The target is immunity protein 7 of a polymorphic toxin system from Actinomycetes.

Target sequence: MFEYHGWVTVQHSASDESDAQLEGAYRAAEDIVRSLMSGRGLADIRIVNGVAQVHLAGFLNRRGCEGEEVIDSFCGIGTVAPGSYGMMYIRDDEDRSGLGNEFQVLVMRQGVTAVVRDTHLSPCIPMIEDDF

Starting nanobody sequence: EVQLVESGGGVVQPGGSLRLSCAASGFTINDYGMSWVRQAPGKGPEWVSWIKAKSDKTFYADSVKGRFTISRDNSKNTLYLQMNSLRPEDTALYYCARDRIIYEGEREIYSSQGTLVTVSS

The predicted pose of the binder on its target:
């Protein structure tokens, strides 16, 4: 299972930006989100109270090409809209580096994505007790 | 070490064409989203184009849509920007960039000089 839950507030700049810059950032992010809408997960962008919001969520049988595309597209929104911020929780139960029972968090700040370990939901699934 | 080296800039007249190249080393270009960004004199950076990792899907700023084409050649590990119907407002220093995810404890170190494009009569 590969699961992801995330959002992005789309902005051209983290501070003051013009209406034209914000509109350009929105359209660029919208193009990326539309490219994900043919997938099996939720991908949505809309204006909420004057704020451009992206929402991503899904449960895939495995990370595969679609899971990688979602992660890359989250990062790409930050590239095309460099004032954006948001986060996406991800979990890959087939992670061979030992993170299969943990969430990783993609954190976007000013369009730059960093991975941090989650301290709130991890471990999300108990280990089999008989493994002790 | 990750390196990106831009080339192909120059001086052209309005309506002309240029092809920019970005030679990548230290990583496989197909594994990452790649972009072109430009900075005109006295202005902030402006995103121009983006190509998805492991995909032929391409994205463009409205200001260049229909005139510019981003592409890559995986055998040469090189990103391209074909620029047609050039206008004076396309005058800028052009950079390529790799999409990046920063892992805890890592420092992001990229060196890019860009290639200058001047469109004037």
């Amino acid at each position: 299972m590969f699961e992801y839950h995330g959002w992005v507030t789309v902005q051209h700049s983290a501070s003051d930006e013009s209406d034209a810059q914000l509109e350009g950032a929105y359209r660029a992010a919208e193009d990326i989100v539309r490219s994900l809408m043919s997938g099996r997960g939720l991908a949505d962008i809309r204006i909420v109270n004057g704020v451009a919001q992206v929402h991503l969520a899904g449960f895939l049988n495995r990370r595969g090409c679609e899971g990688e595309e979602v992660i890359d597209s989250f990062c790409g929104i930050g590239t095309v809209a460099p004032g954006s911020y948001g986060m996406m929780y991800i979990r890959d139960d087939e992670d061979r580096s030992g993170l299969g029972n943990e969430f990783q968090v993609l954190v976007m700040r000013q369009g730059v994505t960093a991975v941090v370990r989650d301290t709130h939901l991890s471990p999300c699934i108990p280990m089999i007790e008989d493994d002790f | 070490e990750v390196q990106l080296v831009e080339s192909g800039g120059g001086v052209v007249q309005p309506g002309g064409s240029l092809r920019l190249s970005c030679a990548a080393s230290g990583f496989t270009i197909n594994d990452y989203g790649m972009s072109w960004v430009r900075q005109a004199p006295g202005k902030g950076p402006e995103w121009v184009s983006w190509i998805k990792a492991k995909s032929d899907k391409t994205f463009y700023a409205d200001s260049v849509k229909g005139r510019f084409t981003i592409s890559r050649d995986n055998s040469k590990n090189t990103l391209y920007l074909q620029m047609n119907s050039l206008r004076p407002e396309d005058t800028a220093l052009y950079y390529c960039a790799r999409d990046r995810i920063i892992y805890e404890g890592e420092r992001e170190i990229y060196s890019s000089q860009g290639t200058l494009v001047t469109v004037s009569s």

All structures and binding outcomes described here are computed predictions, not measurements.

## Step 1: binder positions 59 and 103

With Phe59→Lys and Tyr103→His, the nanobody ranks far lower than the start, which remains the working design. Phe59 originally lies against target helix residues Asp31, Ile32 and Ser35, and Tyr103 against target strand residue Val115. The variant cannot be placed reliably on the target. Lost nonpolar contact is a plausible cause, but neither mutation is tested alone.

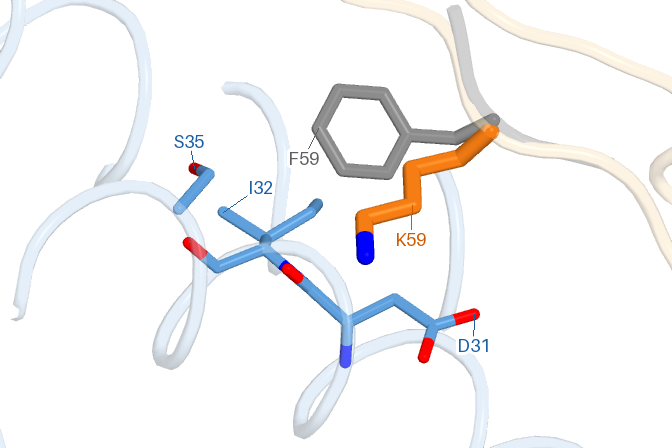
Phe59→Lys laid onto the earlier pose, with the old side chain gray, the new one orange, and target Asp31, Ile32 and Ser35 blue. Only one of the repeated predictions is pictured each time, with dashes for its possible hydrogen bonds; only those that persist from model to model count as bonds in the text.

## Step 2: positions 54 and 102

Lys54→Arg and Ile102→Trp leave predicted binding essentially unchanged and are not kept. Arg54 retains the salt bridge to target Glu68 and adds one to target Asp72. Trp102 preserves the backbone hydrogen bonds to target Thr113 and Val115, but loses isoleucine's contact with target Val112. Gains and losses may cancel.

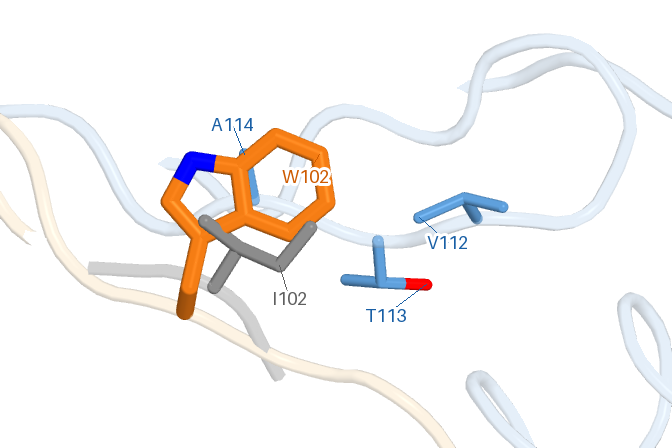
Ile102→Trp beside target Val112, Thr113 and Ala114.

## Step 3: positions 35 and 103

The binder mutations Ser35→Met and Tyr103→Phe are strongly disfavored by the calculation and are dropped. Binder Ser35 only grazes target Thr79, while Tyr103 rests on target Val115. No dependable complex emerges for the variant, so contacts cannot show whether methionine's bulk or the missing tyrosine hydroxyl matters.

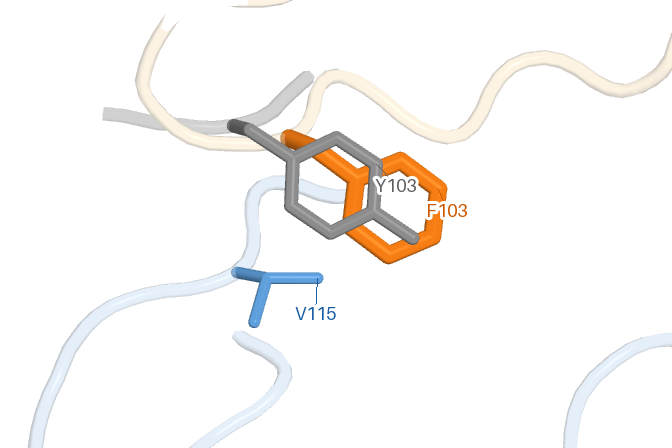
Tyr103→Phe beside target Val115.

## Step 4: positions 101 and 103

Ile101→Glu with Tyr103→Arg ranks far worse, so the working design stands. Ile101 sits among target Cys75, Thr113 and Val115, a largely nonpolar patch ill suited to a carboxylate, and Glu101 finds no lasting partner. Arg103 leaves target Val115 for salt bridges with target Asp92 and Asp95, close to the like charge of target Arg63. Binder Ile102 also loses its backbone bonds to the target strand, suggesting that the new charge pairs cannot compensate for a displaced loop.

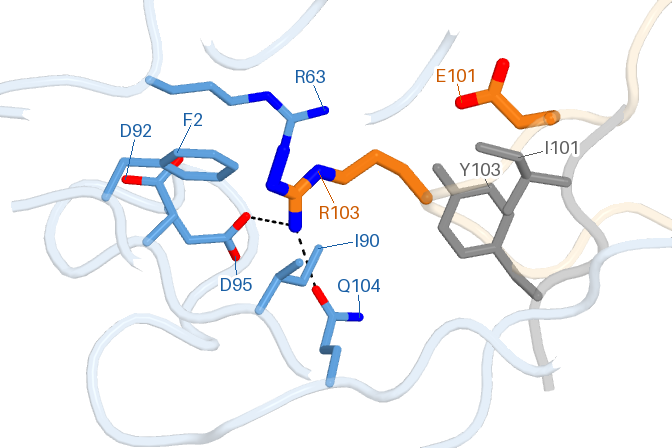
Tyr103→Arg and Ile101→Glu, with the old binder laid onto the new pose, near target Arg63, Asp92 and Asp95.

## Step 5: positions 59 and 101–103

After Phe59→Tyr, Ile101→Val, Ile102→His and Tyr103→Asp, predicted binding is greatly reduced, and none is retained. Phe59 normally meets the target helix around Ile32, and the other three cover the target strand from Val112 to Val115. The variant has no trustworthy placement. Making the loop more polar probably suits this strand poorly, although the individual effects are unresolved.

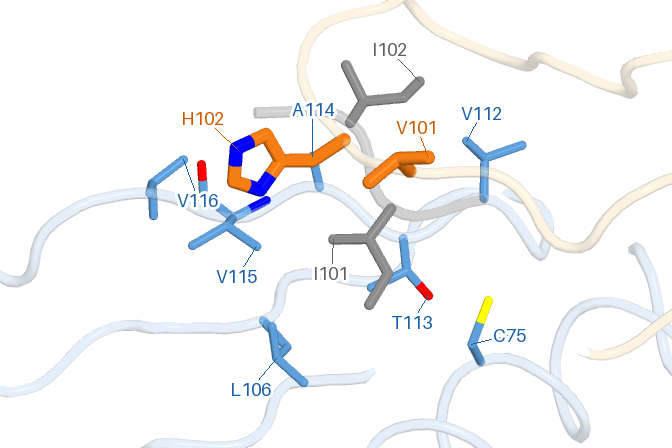
Ile102→His and Ile101→Val laid onto the earlier pose, near target Cys75 and Val112 through Val116.

## Step 6: positions 100 and 102

The variant carrying Arg100→Leu and Ile102→Glu ranks lower and is set aside. Leu100 settles against target Cys75, which arginine only brushed. Glu102, however, gives up both the packing with target Val112 and Ala114 and the backbone bonds to target Thr113 and Val115. A charged side chain here may pull the main chain out of its pairing.

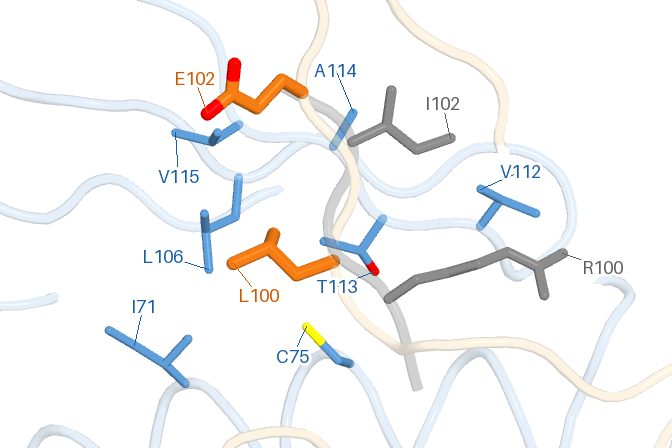
Arg100→Leu and Ile102→Glu near target Cys75 and Val112 through Val115.

## Step 7: positions 52, 59, 101 and 104

Lys52→Leu, Phe59→Trp, Ile101→Phe and Glu104→Asp together rank far lower and are discarded. Leucine cannot reproduce the bonds from Lys52 to target Ser35 and Glu69, and larger side chains at binder positions 59 and 101 may crowd existing contacts. Binder Glu104 only skims target Val115. Without a reliable model of the variant complex, these explanations remain tentative.

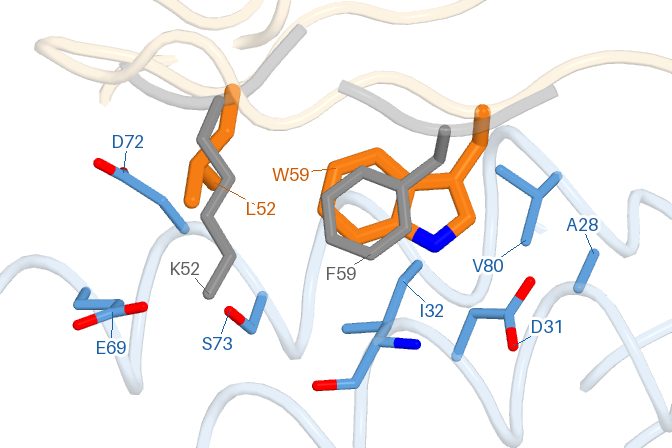
Phe59→Trp and Lys52→Leu near target Asp31, Ile32, Glu69 and Asp72.

## Step 8: positions 54 and 102

Lys54→Arg and Ile102→Tyr improve predicted binding, and both enter the working design. Arg54 again bridges to target Asp72 as well as Glu68, a reach suited to its broad guanidinium group. Tyr102 keeps isoleucine's backbone bonds and its contacts with target Val112 and Ala114, while binder Arg100 now also meets that valine.

This variant differs from that of step 2 only at position 102, so tyrosine is favored over tryptophan in this setting, perhaps because it preserves the contact with target Val112. The contribution of Arg54 is not isolated.

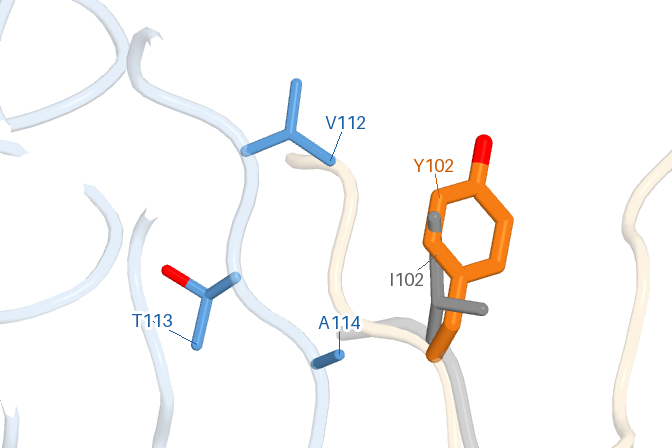
Ile102→Tyr beside target Val112, Thr113 and Ala114.

## Step 9: positions 52 and 53

With Lys52→Ile and Ala53→Ser, the design ranks higher, and both are carried forward. Lys52 had a salt bridge to target Glu69 and hydrogen bonds to target Ser35 and Ser73, whereas Ile52 leans on target Asp72. Ser53 turns alanine's simple contact with that aspartate into a hydrogen bond. The new bond may outweigh what lysine supplied, but the gain belongs to the pair.

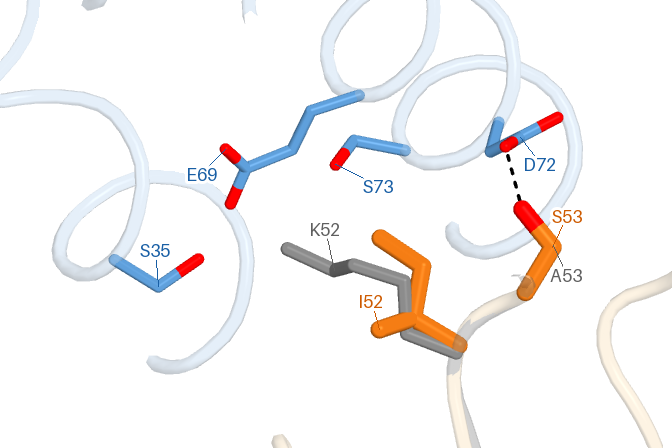
Lys52→Ile and Ala53→Ser among target Ser35, Glu69, Asp72 and Ser73.

## Step 10: positions 50 and 59

Trp50→His and Phe59→Trp sharply reduce predicted binding and are not adopted. Trp50 spans target helix residues Ile32, Asp72, Gly76 and Thr79, while the smaller histidine scarcely reaches the aspartate. Trp59 touches target Ala28 and Asp31 but loses target Ile32 and Ser35. Salt bridges from Arg54 to target Asp72 and from Asp62 to target Arg27 also disappear, suggesting a poorer fit across the helices.

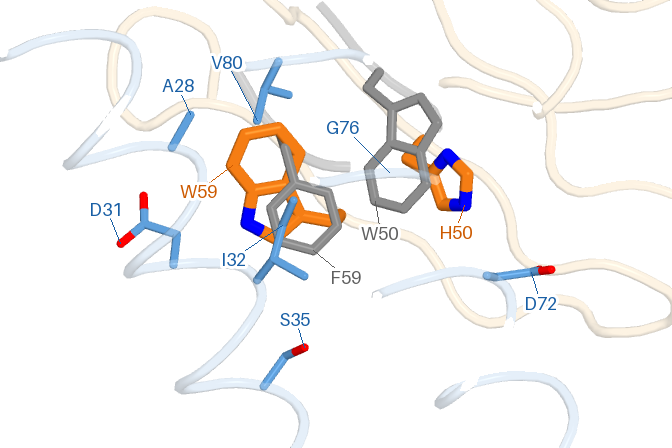
Trp50→His and Phe59→Trp near target Ala28, Asp31, Ile32, Asp72 and Gly76.

## Step 11: positions 56 and 100

Asp56→Asn with Arg100→Lys ranks about the same, leaving the working design as it is. Neither residue at binder position 56 engages the target consistently. Arg100 contacts target Val112 and forms a backbone hydrogen bond with target Thr113, whereas Lys100 only brushes the threonine. That loss has no evident cost.

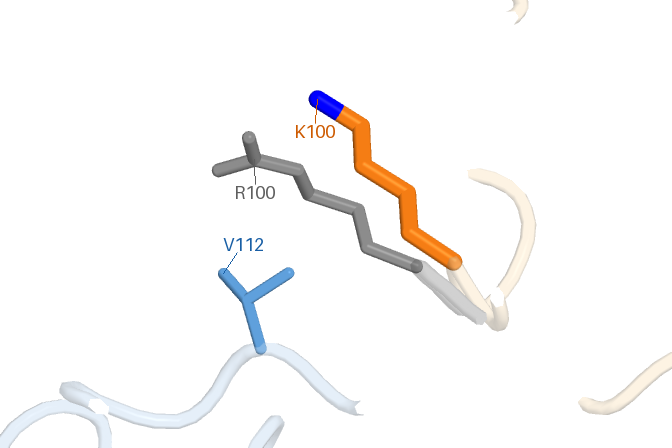
Arg100→Lys beside target Val112.

## Step 12: positions 57 and 99

The pair Lys57→Arg and Asp99→Ser is heavily disfavored by the calculation and is dropped. Arg57 preserves lysine's salt bridge to target Glu69 and its hydrogen bond to the backbone of target Ser35. Ser99 loses aspartate's hydrogen bond to target Thr79. Trp50 also parts from that threonine, and Arg54 from target Asp72. The contacts point toward position 99, though they do not prove it responsible.

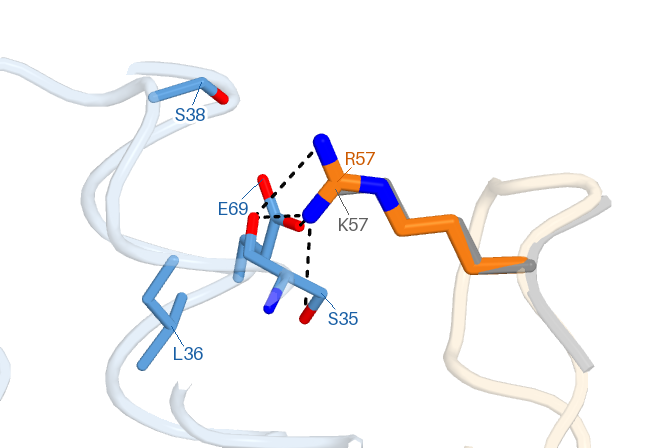
Lys57→Arg near target Ser35, Leu36, Ser38 and Glu69.

## Step 13: positions 52, 53, 100 and 102

After Ile52→Arg, Ser53→Ala, Arg100→Lys and Tyr102→Ile, predicted binding is roughly unchanged, and the working design stays. Arg52 gains hydrogen bonds to target Ser35 and Ser73, while Ala53 loses the one to target Asp72. Lys100 loosens from the target strand, but Ile102 maintains its own backbone pairing. The new bonds may offset the losses, which include the salt bridge from Lys57 to target Glu69.

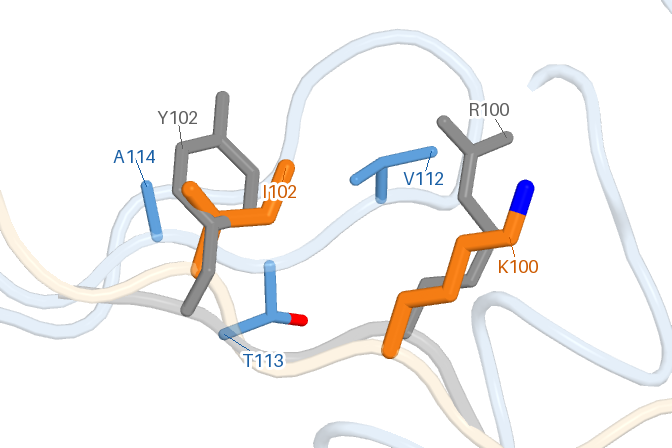
Tyr102→Ile and Arg100→Lys beside target Val112, Thr113 and Ala114.

## Step 14: positions 50 and 100

Trp50→Asn and Arg100→Asn give a design that ranks far worse and is discarded. Asn50 makes only glancing contact with target Ile32 and Gly76, and Asn100 loses the backbone bond to target Thr113. Binder Ile52 and Arg54 also disengage from target Asp72. As in step 10, a smaller polar residue seems unable to replace the broad indole ring.

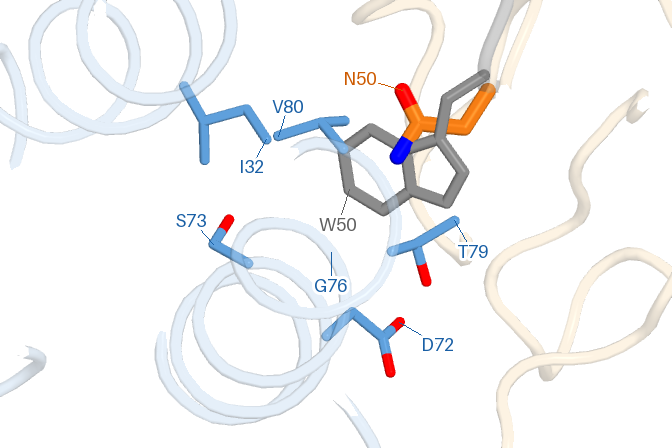
Trp50→Asn among target Ile32, Asp72, Gly76 and Thr79.

## Step 15: positions 30, 55, 56 and 100

Asn30→Ser, Ser55→Gly, Asp56→Asn and Arg100→Lys are together favored by the calculation, and all join the working design. Binder positions 30 and 55 have no stable target contact before or after, but Asn56 gains a hydrogen bond to target Glu69. Arg54 moves from target Glu68 and Asp72 to bridge with that same Glu69 and rest against target Cys65. Lys100 retains arginine's strand contacts.

The mutations at 56 and 100 were neutral in step 11, so the gain appears to need Ser30, Gly55 or both. Glycine's backbone freedom may let the loop turn toward target Glu69.

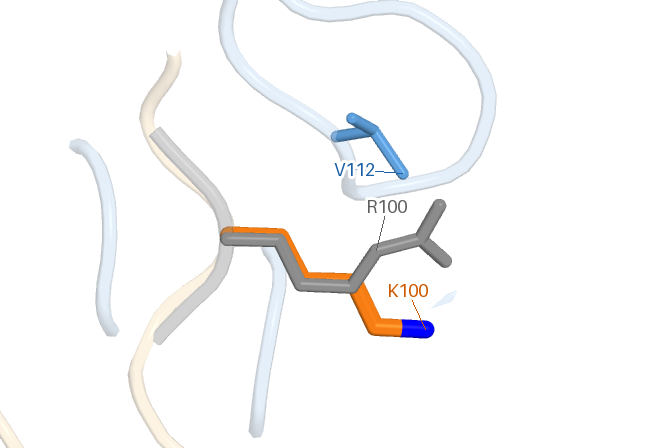
Arg100→Lys next to target Val112.

## Step 16: positions 54 and 102

The reversions Arg54→Lys and Tyr102→Ile reduce predicted binding and are not kept. Lys54 loses arginine's contacts with target Cys65 and Glu69, and the bond from Asn56 to that glutamate goes too. Ile102 keeps the backbone pairing but touches target Ala114 instead of Val112. This supports the pair from step 8, again without separating its members.

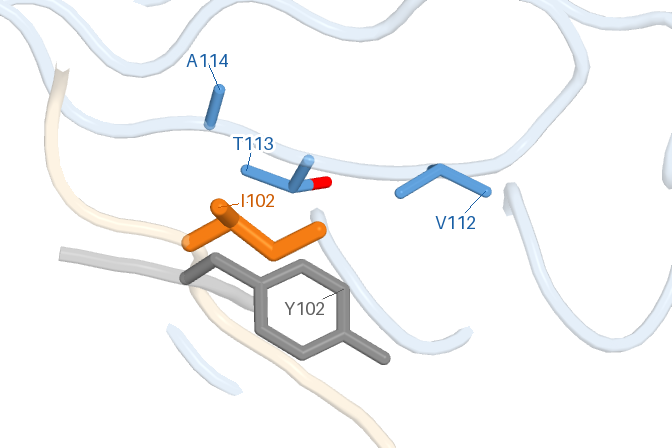
Tyr102→Ile beside target Val112, Thr113 and Ala114.

## Step 17: positions 35, 50, 99 and 103

With Ser35→Leu, Trp50→His, Asp99→Tyr and Tyr103→Val, the binder ranks far lower, and the working design stands. Leu35, like serine, hardly reaches target Thr79. His50 retains only target Ile32 from tryptophan's footprint. Tyr99 trades the hydrogen bond to target Thr79 for contact with target Asp72 and Gly76, and Val103 largely withdraws from target Val115. Losses on both the helices and the strand probably contribute.

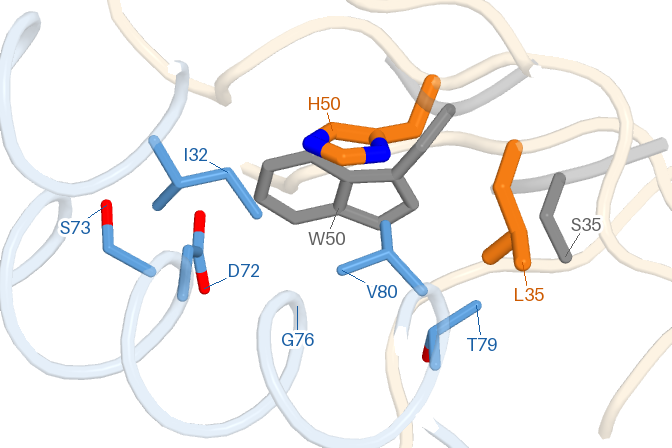
Binder Trp50→His and Ser35→Leu near target Ile32, Asp72, Gly76 and Thr79.

## Step 18: positions 50 and 53

Trp50→Arg with Ser53→Thr ranks worse and is not adopted. Arg50 loses target Ile32 and Thr79, but stays against target Gly76 and bonds to both the side chain and backbone of target Asp72. Thr53 touches that aspartate without serine's hydrogen bond. The drop is smaller than in the other variants lacking Trp50, possibly because the salt bridge partly compensates, although the accompanying mutations differ.

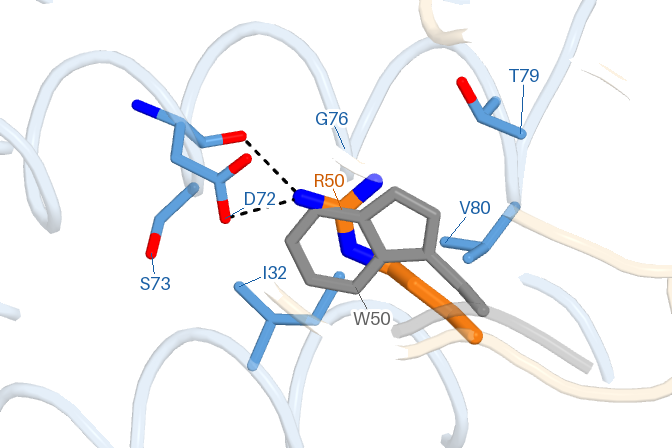
Trp50→Arg among target Ile32, Asp72, Gly76 and Thr79.

## The final design and the target's preferences

The best design comes from step 15. It ranks far higher than the start, and its interface is predicted with confidence. It carries Asn30→Ser, Lys52→Ile, Ala53→Ser, Lys54→Arg, Ser55→Gly, Asp56→Asn, Arg100→Lys and Ile102→Tyr.

Final sequence: EVQLVESGGGVVQPGGSLRLSCAASGFTISDYGMSWVRQAPGKGPEWVSWIISRGNKTFYADSVKGRFTISRDNSKNTLYLQMNSLRPEDTALYYCARDKIYYEGEREIYSSQGTLVTVSS

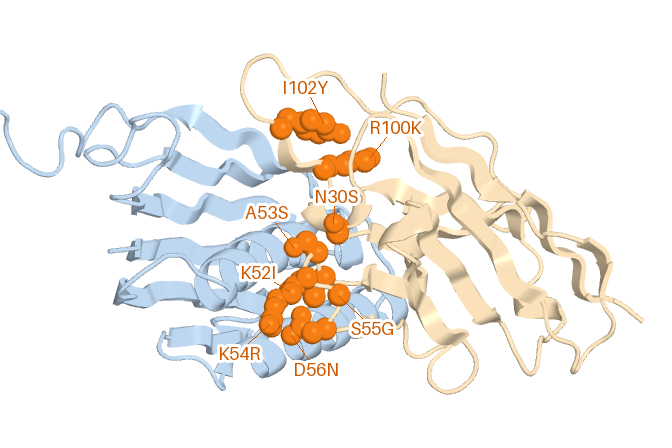
The whole final complex, with the target pale blue, the binder pale orange, and side chains that differ from the start as orange spheres.

On the target's helices, the predictions favor broad aromatic cover: Trp50 over target Ile32, Gly76 and Thr79, and Phe59 against target Asp31, Ile32 and Ser35. Asp99 supplies a hydrogen bond to target Thr79. Binder Trp47, Asp62 and Lys65 add packing and salt bridges nearby but were never varied.

Around the target's acidic Glu69 and Asp72, they favor hydrogen bond donors at binder Ser53 and Asn56 and positive charge at Arg54 and Lys57, in a loop that also holds nonpolar Ile52 and flexible Gly55.

Along the target strand from Val112 to Val115, they favor backbone pairing through binder positions 100 and 102, with lysine or arginine at 100 and the largely nonpolar surfaces of Ile101, Tyr102 and Tyr103 alongside.

Every step changes several residues, so these preferences are inferred from combinations. Within that limit, the predictions argue against replacing Trp50, Phe59 or Asp99, enlarging binder Ser35, or placing charge at binder positions 101 to 103.